The binder covered a largely β-stranded surface of the repressor LexA, where two strand edges offered backbone hydrogen bonds, a hydrophobic patch lay between them, and charged residues lined the rim.

Target sequence: MSRRQQQILEFIRESVQSRGFPPSIREIGEAVGLSSSSTVHSHLRSLETKGYLRRNPSKPRSIELLDGPKGSRVRMVELPVGDPQLSEGPRKTISLPLELVGGNESFLFPVKENYRQESIVPGDLVIVNRTQSISEGDMVLAREGDAVTLRRYDNGKTVSHGQPDDRILGRVVGVIRRLPNC

Starting design, a 68-residue minibinder: MREVYVYLPRDGFLELIERQEVPVGSDVEVRPPNARAVIHAERPWVILLMRDSDGNEYIAAVRPPRPR

Co-folded model of the target and the binder:
């Protein structure tokens, strides 16, 4: 992978981690010093063929980072179990693939309730990212009074009971289910 | 179509040992450790933390469908 292609991947990663959505073709070109959009497209096509990203060329901002080809070394991140802001002392962590979980600003939240529409059951862990942008329809972890629950984000507000102290703790970017010895 | 990845922990990193595309709603056989997973399209993606009979630990993940 070329030095320029590494710069492109890093910029895409930074954009997703900080804003919660990928950059446009123009933004990539500006960030890495390429004035030609056709050159940026050529690099993106090469990276896609190599397995480092996928995209829908007919949609803007559709880039999704992947882990590269089979046999690749995958970067990992250790995510704490439980909201780090609510607890002190040593915390259990789980090591997960970096690109799968959306970066270092994530934590794992144990689910205590059934969410039938989502097929989430007690004992599952949800991956909560604090920094990704939240769009309408995204799953979020929200505090509603004394309870912490999963909700869909609706037009600038958590779709909940409309409580005055509702707070979004982060965007749910995945679900973990632990299976005993298979 | 969904993408299924399987990772094997190594010393200091994860190795991507399997990468495949499967139809939505398919039974997915994840090897090792011979587990089966069925993923339905309406979920976020799913990560399975698994241990086979030899004690090897694996991470299997089904990613969301490609963006539309």
């Amino acid at each position: 992978m070329s030095r320029r292609q590494q710069q492109i991947l890093e910029f895409i990663r930074e954009s997703v981690q900080s804003r919660g959505f990928p950059p446009s073709i123009r933004e990539i070109g500006e960030a890495v010093g390429l004035s030609s959009s056709s050159t940026v497209h050529s690099h993106l096509r090469s990276l896609e063929t190599k397995g480092y990203l996928r995209r829908n060329p007919s949609k803007p901002r559709s880039i999704e980072l992947l882990d590269g080809p089979k046999g690749s070394r995958v970067r990992m991140v250790e995510l704490p179990v439980g909201d780090p802001q609510l607890s002190e002392g040593p915390r259990k962590t789980i090591s997960l693939p970096l690109e799968l979980v959306g970066g270092n600003e994530s934590f794992l939240f144990p689910v205590k309730e059934n969410y039938r529409q989502e097929s989430i059951v007690p004992g599952d862990l949800v991956i909560v990212n604090r920094t990704q942008s939240i769009s309408e329809g995204d799953m979020v972890l929200a505090r509603e009074g004394d309870a912490v629950t999963l909700r869909r984000y609706d037009n600038g507000k958590t779709v909940s009971h409309g409580q005055p102290d509702d707070r979004i703790l982060g965007r749910v970017v995945g679900v973990i289910r632990r299976l005993p010895n298979c | 179509m969904r993408e299924v990845y399987v990772y094997l922990p190594r010393d200091g990193f994860l190795e991507l040992i399997e990468r495949q595309e499967v139809p939505v709603g398919s039974d997915v056989e994840v090897r090792p450790p011979n587990a089966r997973a069925v993923i339905h399209a309406e979920r976020p993606w799913v990560i399975l933390l698994m241990r086979d009979s030899d004690g090897n630990e694996y991470i299997a993940a089904v990613r969301p469908p490609r963006p539309r």

Binder strand 2 paired with target G71 to V74, and binder strand 5 with target V175 to L179. The target's patch included L96, P97, L100 and I176. All structures and binding changes here were computed predictions, not measurements.

## Candidate 1: L48Q

For L48Q, the predicted consequence was far weaker binding than in the starting design. The leucine, in binder strand 5, had rested against target L179. A polar amide probably suited that hydrophobic neighbor poorly, although the variant could not be placed reliably enough to read its contacts.

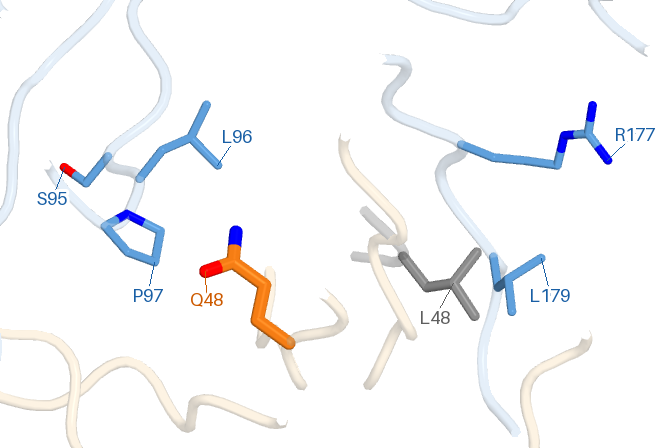
L48Q overlaid on the earlier pose near target L96, P97, R177 and L179, with the old side chain gray, the new one orange and target residues blue. Dashes in these pictures mark polar contacts in a single prediction; only those that persist from model to model count as bonds in the text.

## Candidate 2: I47L

The I47L variant was predicted to bind more weakly than the running best, still the starting design. In strand 5, the isoleucine had touched target L96, L100 and I176 while its backbone paired with V175 and R177. The variant's placement was uncertain, but leucine is similarly hydrophobic, so isoleucine's β-branched shape and preference for strands may have mattered.

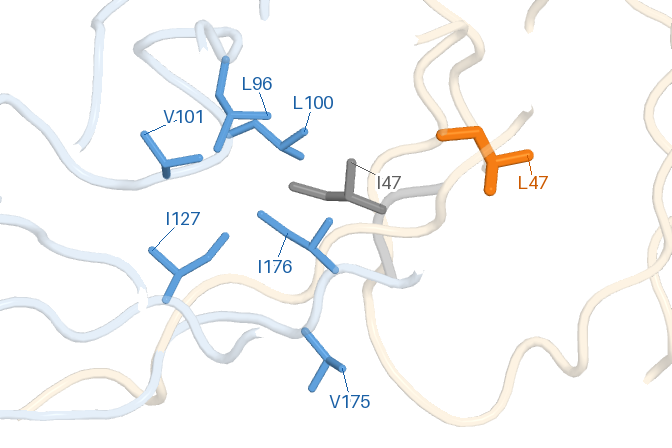
I47L overlaid on the earlier pose, among target L96, L100, V175 and I176.

## Candidate 3: L14A

When L14A was modeled, the complex was stabilized, and this variant became the running best. Alanine kept strand 2's backbone hydrogen bond to target V74 and the contact with M76, but no longer reached P97. Binder E3 also lost its salt bridge to target R54. Lost contacts did not explain the gain; perhaps the smaller side chain let the paired strands sit together more easily.

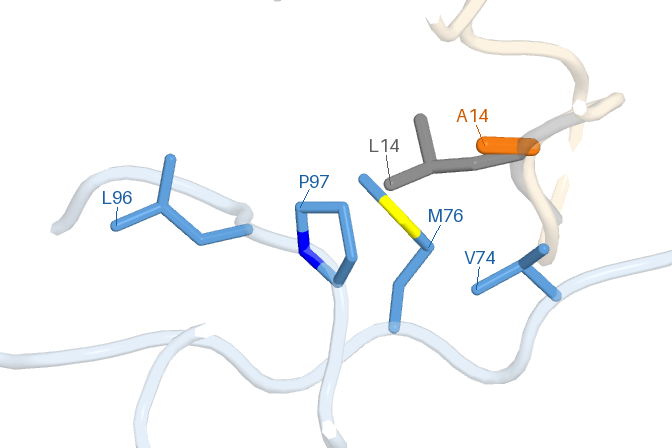
L14A beside target V74, M76, L96 and P97.

## Candidate 4: R63M

Under R63M, predicted binding was worse. This loop arginine had formed salt bridges with target E64 and D67 and lain against L66 and L100. With methionine the binder adopted a different pose, in which the residue met target V175 and R177 instead. The positive charge probably helped hold the loop at the acidic rim.

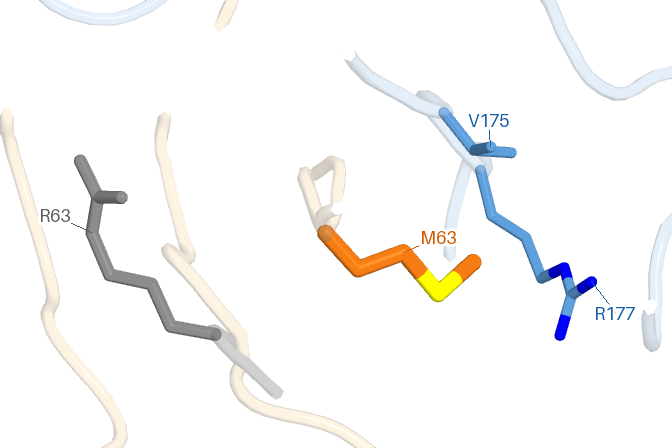
R63M near target V175 and R177, with the old binder superposed on the new pose.

## Candidate 5: I17Q

The computed effect of I17Q was weaker binding. Both side chains at this strand 2 position only grazed target K70. Elsewhere, binder R63 lost its salt bridge to target E64 and its contact with L66, and binder R19 stopped packing against target G51. The cost therefore seemed indirect, possibly arising from poorer support of the strand.

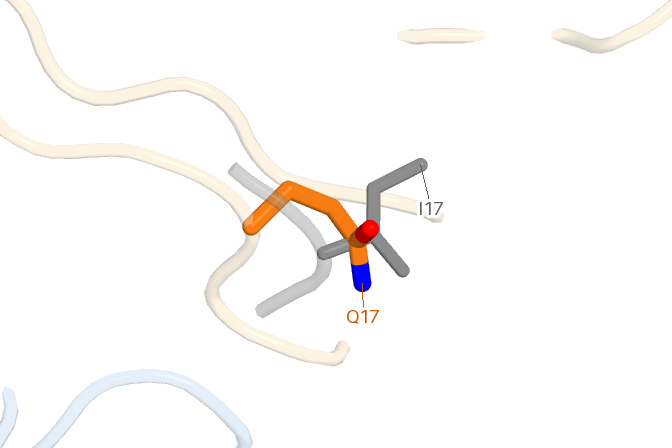
I17Q, with no target residue near enough to be drawn.

## Candidate 6: P64W

The P64W variant was a weaker predicted binder than the running best. The loop proline's backbone had accepted a hydrogen bond from target R54, whereas tryptophan merely brushed target E64. Binder E3 and E21 gained salt bridges to target R54, but binder R63 lost its links to target E64 and L66. Proline's rigidity may have kept that neighboring arginine in position.

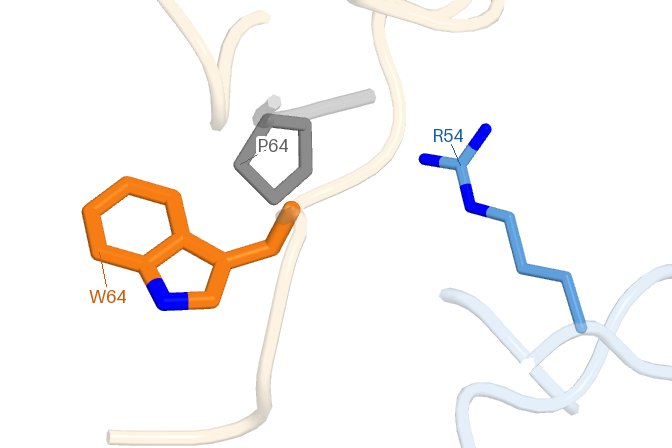
P64W beside target R54.

## Candidate 7: I17E

Modeling I17E destabilized the complex. Glutamate turned a glancing contact with target K70 into a salt bridge, yet binder R19 lost its hold on target G51, and binder R63 its bridge to target E64. Since glutamine had also fared worse, the strand likely benefited more from a β-branched, hydrophobic residue than from an added charge pair.

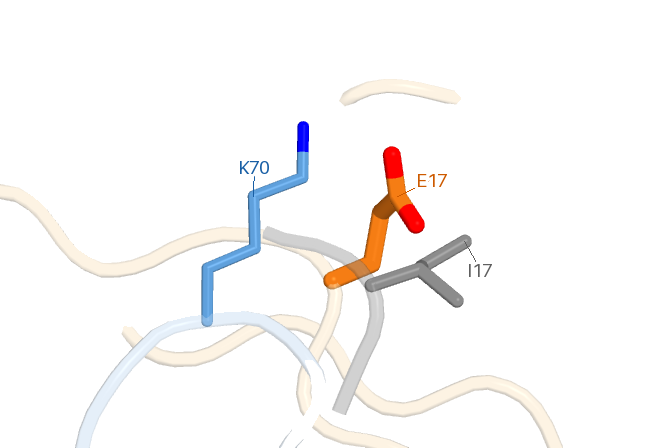
I17E beside target K70.

## Candidate 8: W45G

Under W45G, predicted binding was far better, and the mutation joined L14A in the running best. In the L14A design, the strand 5 tryptophan had leaned on target V173 and G174. With glycine the pose shifted and the backbone hydrogen-bonded to target V175, a bond present at the start but absent after L14A.

Binder R43 also gained a salt bridge to target E118, though it approached the like-charged R152, while binder Y5 and Y7 left target D67. The bulky indole had plausibly hindered a close fit along this strand edge.

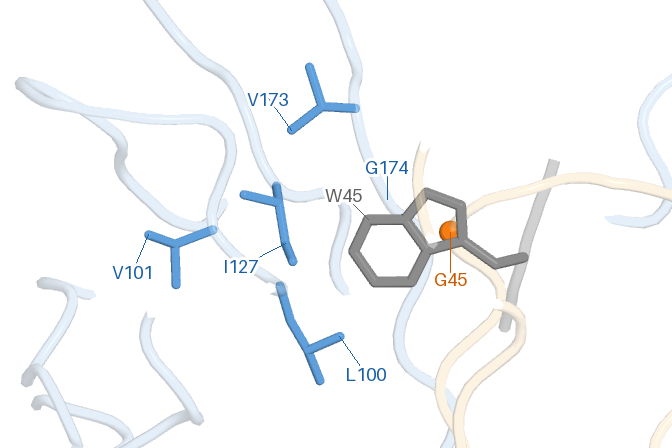
W45G among target L100, I127, V173 and G174.

## Candidate 9: L49Y

With L49Y, computed binding held about level, and leucine was retained. Tyrosine preserved strand 5's backbone bonds to target R177 and L179 and the contact with R178, but lost I176. Binder A35 and M50 picked up contacts with target C182 and L179, respectively. With the pairing intact, either large side chain appeared acceptable.

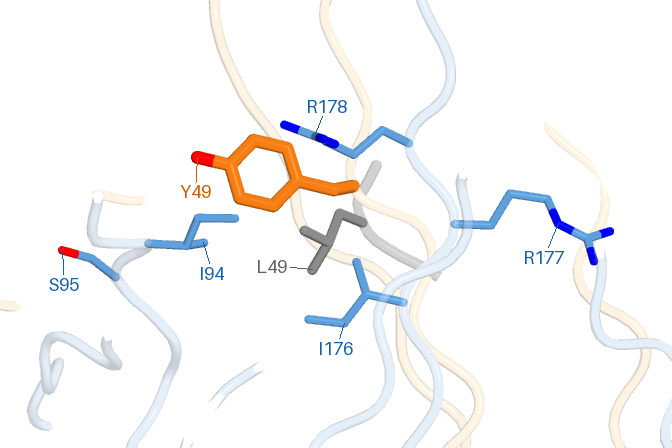
L49Y near target I94, I176, R177 and R178.

## Candidate 10: F13Q

The F13Q variant was about equal to the running best in predicted binding and was not carried forward. Glutamine lay against target R73 as the strand 2 phenylalanine had, suggesting that this contact did not require an aromatic ring.

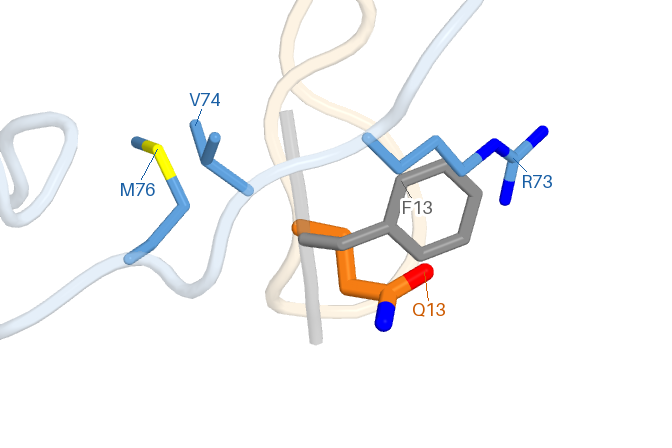
F13Q near target R73, V74 and M76, with the old binder superposed on the new pose.

## Candidate 11: Y7L

When Y7L was modeled, the complex was greatly destabilized. In the running best, this strand 1 tyrosine had covered target V74, P97, E99 and L100 and hydrogen-bonded to E99. Leucine reached only V74 and P97, and a new bond from binder Y5 to target E99 evidently did not compensate. Tyrosine's broad ring and polar tip seemed to suit this border between hydrophobic and acidic surface.

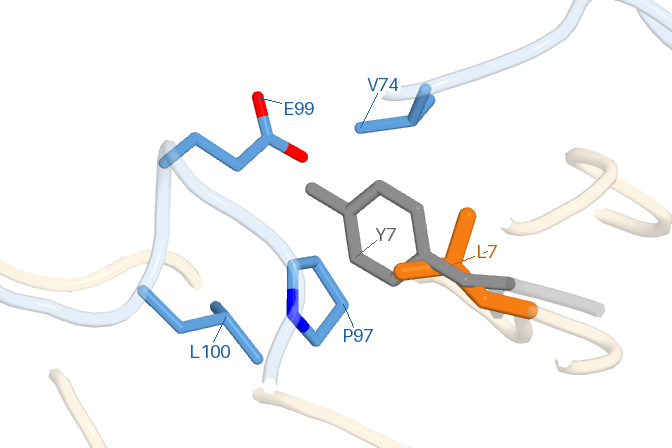
Y7L against target V74, P97, E99 and L100.

## Candidate 12: F13L

Under F13L, predicted binding was essentially unaffected, so phenylalanine stayed. Leucine kept the contact with target R73 and added one with R75. Aromatic, polar and aliphatic residues had now performed alike, pointing to a tolerant position.

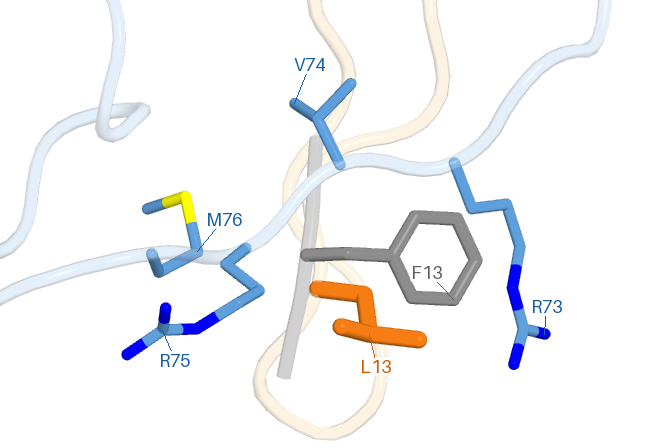
F13L alongside target R73, V74, R75 and M76.

## Candidate 13: A14N

The predicted result of A14N was a large loss of binding. Asparagine kept alanine's backbone bond to target V74 and its contact with M76, so the direct contacts offered no explanation. Among other shifts, binder P9 lost contact with target M76, and binder P67 with target Q132. Alanine had outperformed both leucine and asparagine, consistent with limited room at this position.

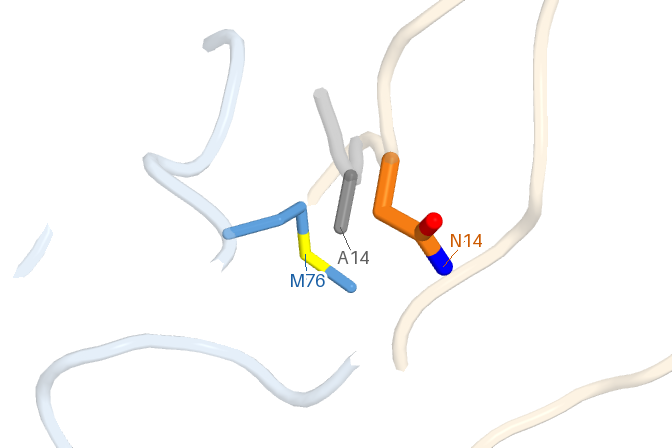
A14N beside target M76, with the old binder superposed on the new pose.

## Candidate 14: P33G

The P33G variant was a stronger predicted binder and became the running best, retaining L14A and W45G. Neither residue at this loop position touched the target consistently. Binder E3 regained its salt bridge to target R54, and binder Y5 and Y7 returned to target D67, while some other contacts lapsed. Similar changes had accompanied F13L without benefit, so they did not account for the gain. A more flexible loop may have eased the binder's fit.

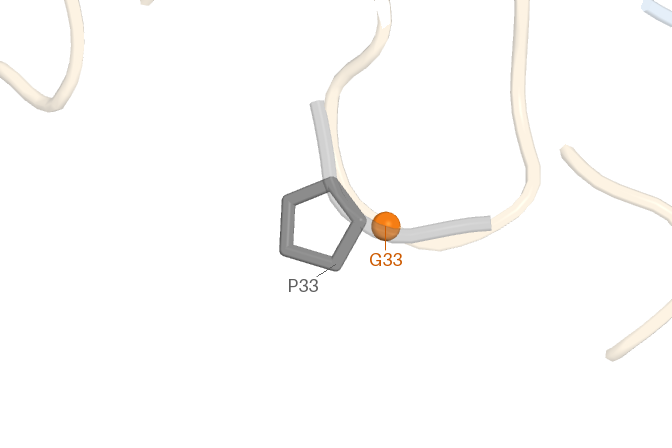
P33G, with the old binder superposed on the new pose and no target residue close enough to show.

## Candidate 15: R31V

Modeling R31V left the complex about as stable as before, and the mutation was not kept. Neither side chain at this loop position made lasting contact with the target. Binder Y7 traded its hydrogen bond to target D67 for one to E99, suggesting that either acidic partner could serve.

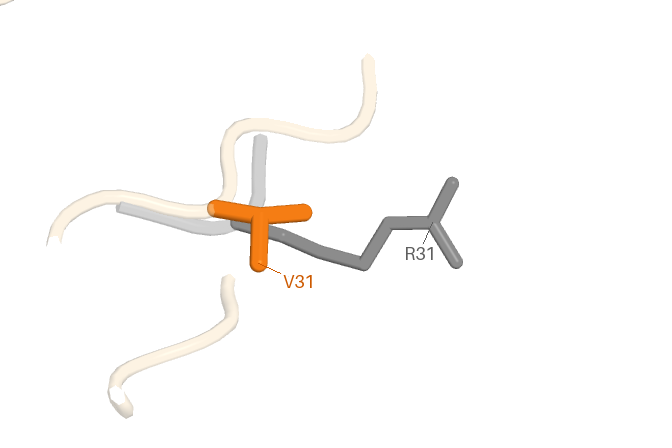
R31V, with no target residue within drawing range.

## The best design and what the target favored

The best design overall combined L14A, W45G and P33G. It was predicted to bind far better than the starting design, with a confidently modeled interface.

Final sequence: MREVYVYLPRDGFAELIERQEVPVGSDVEVRPGNARAVIHAERPGVILLMRDSDGNEYIAAVRPPRPR

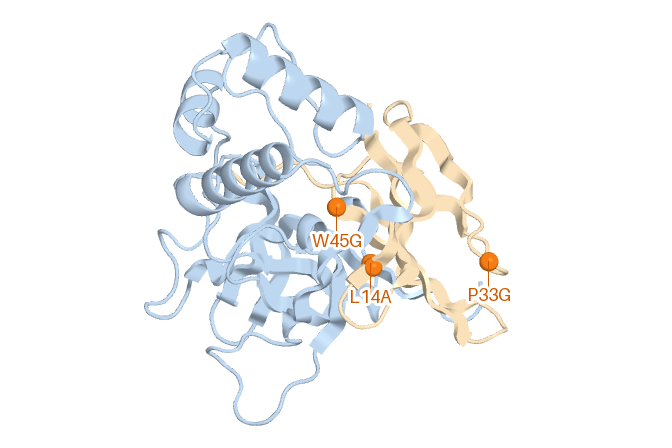
The whole final complex, with the target pale blue, the binder pale orange and the changes L14A, P33G and W45G marked as orange spheres.

The predictions favored backbone pairing along both target strand edges: binder positions 14 and 16 with target G71 to V74, and binder positions 45, 47, 49 and 51 with target V175 to C182. Small residues did best at two of these sites, alanine at 14 and glycine at 45. Hydrophobic side chains were preferred at binder I47, facing target L100 and I176, and binder L48, facing target L179. At the acidic rim, the models favored tyrosine at binder position 7 and arginine at 63, followed by proline at 64. Binder I17 and G33 appeared to help indirectly, while positions 13, 31 and 49 tolerated the substitutions tried.

On the binder, the predictions argued against larger residues at 14 and tryptophan at 45 or 64, polar residues at 17 or 48, leucine at 7 or 47, and removing the charge at 63. An added salt bridge or side-chain contact was not by itself a sign of better predicted binding.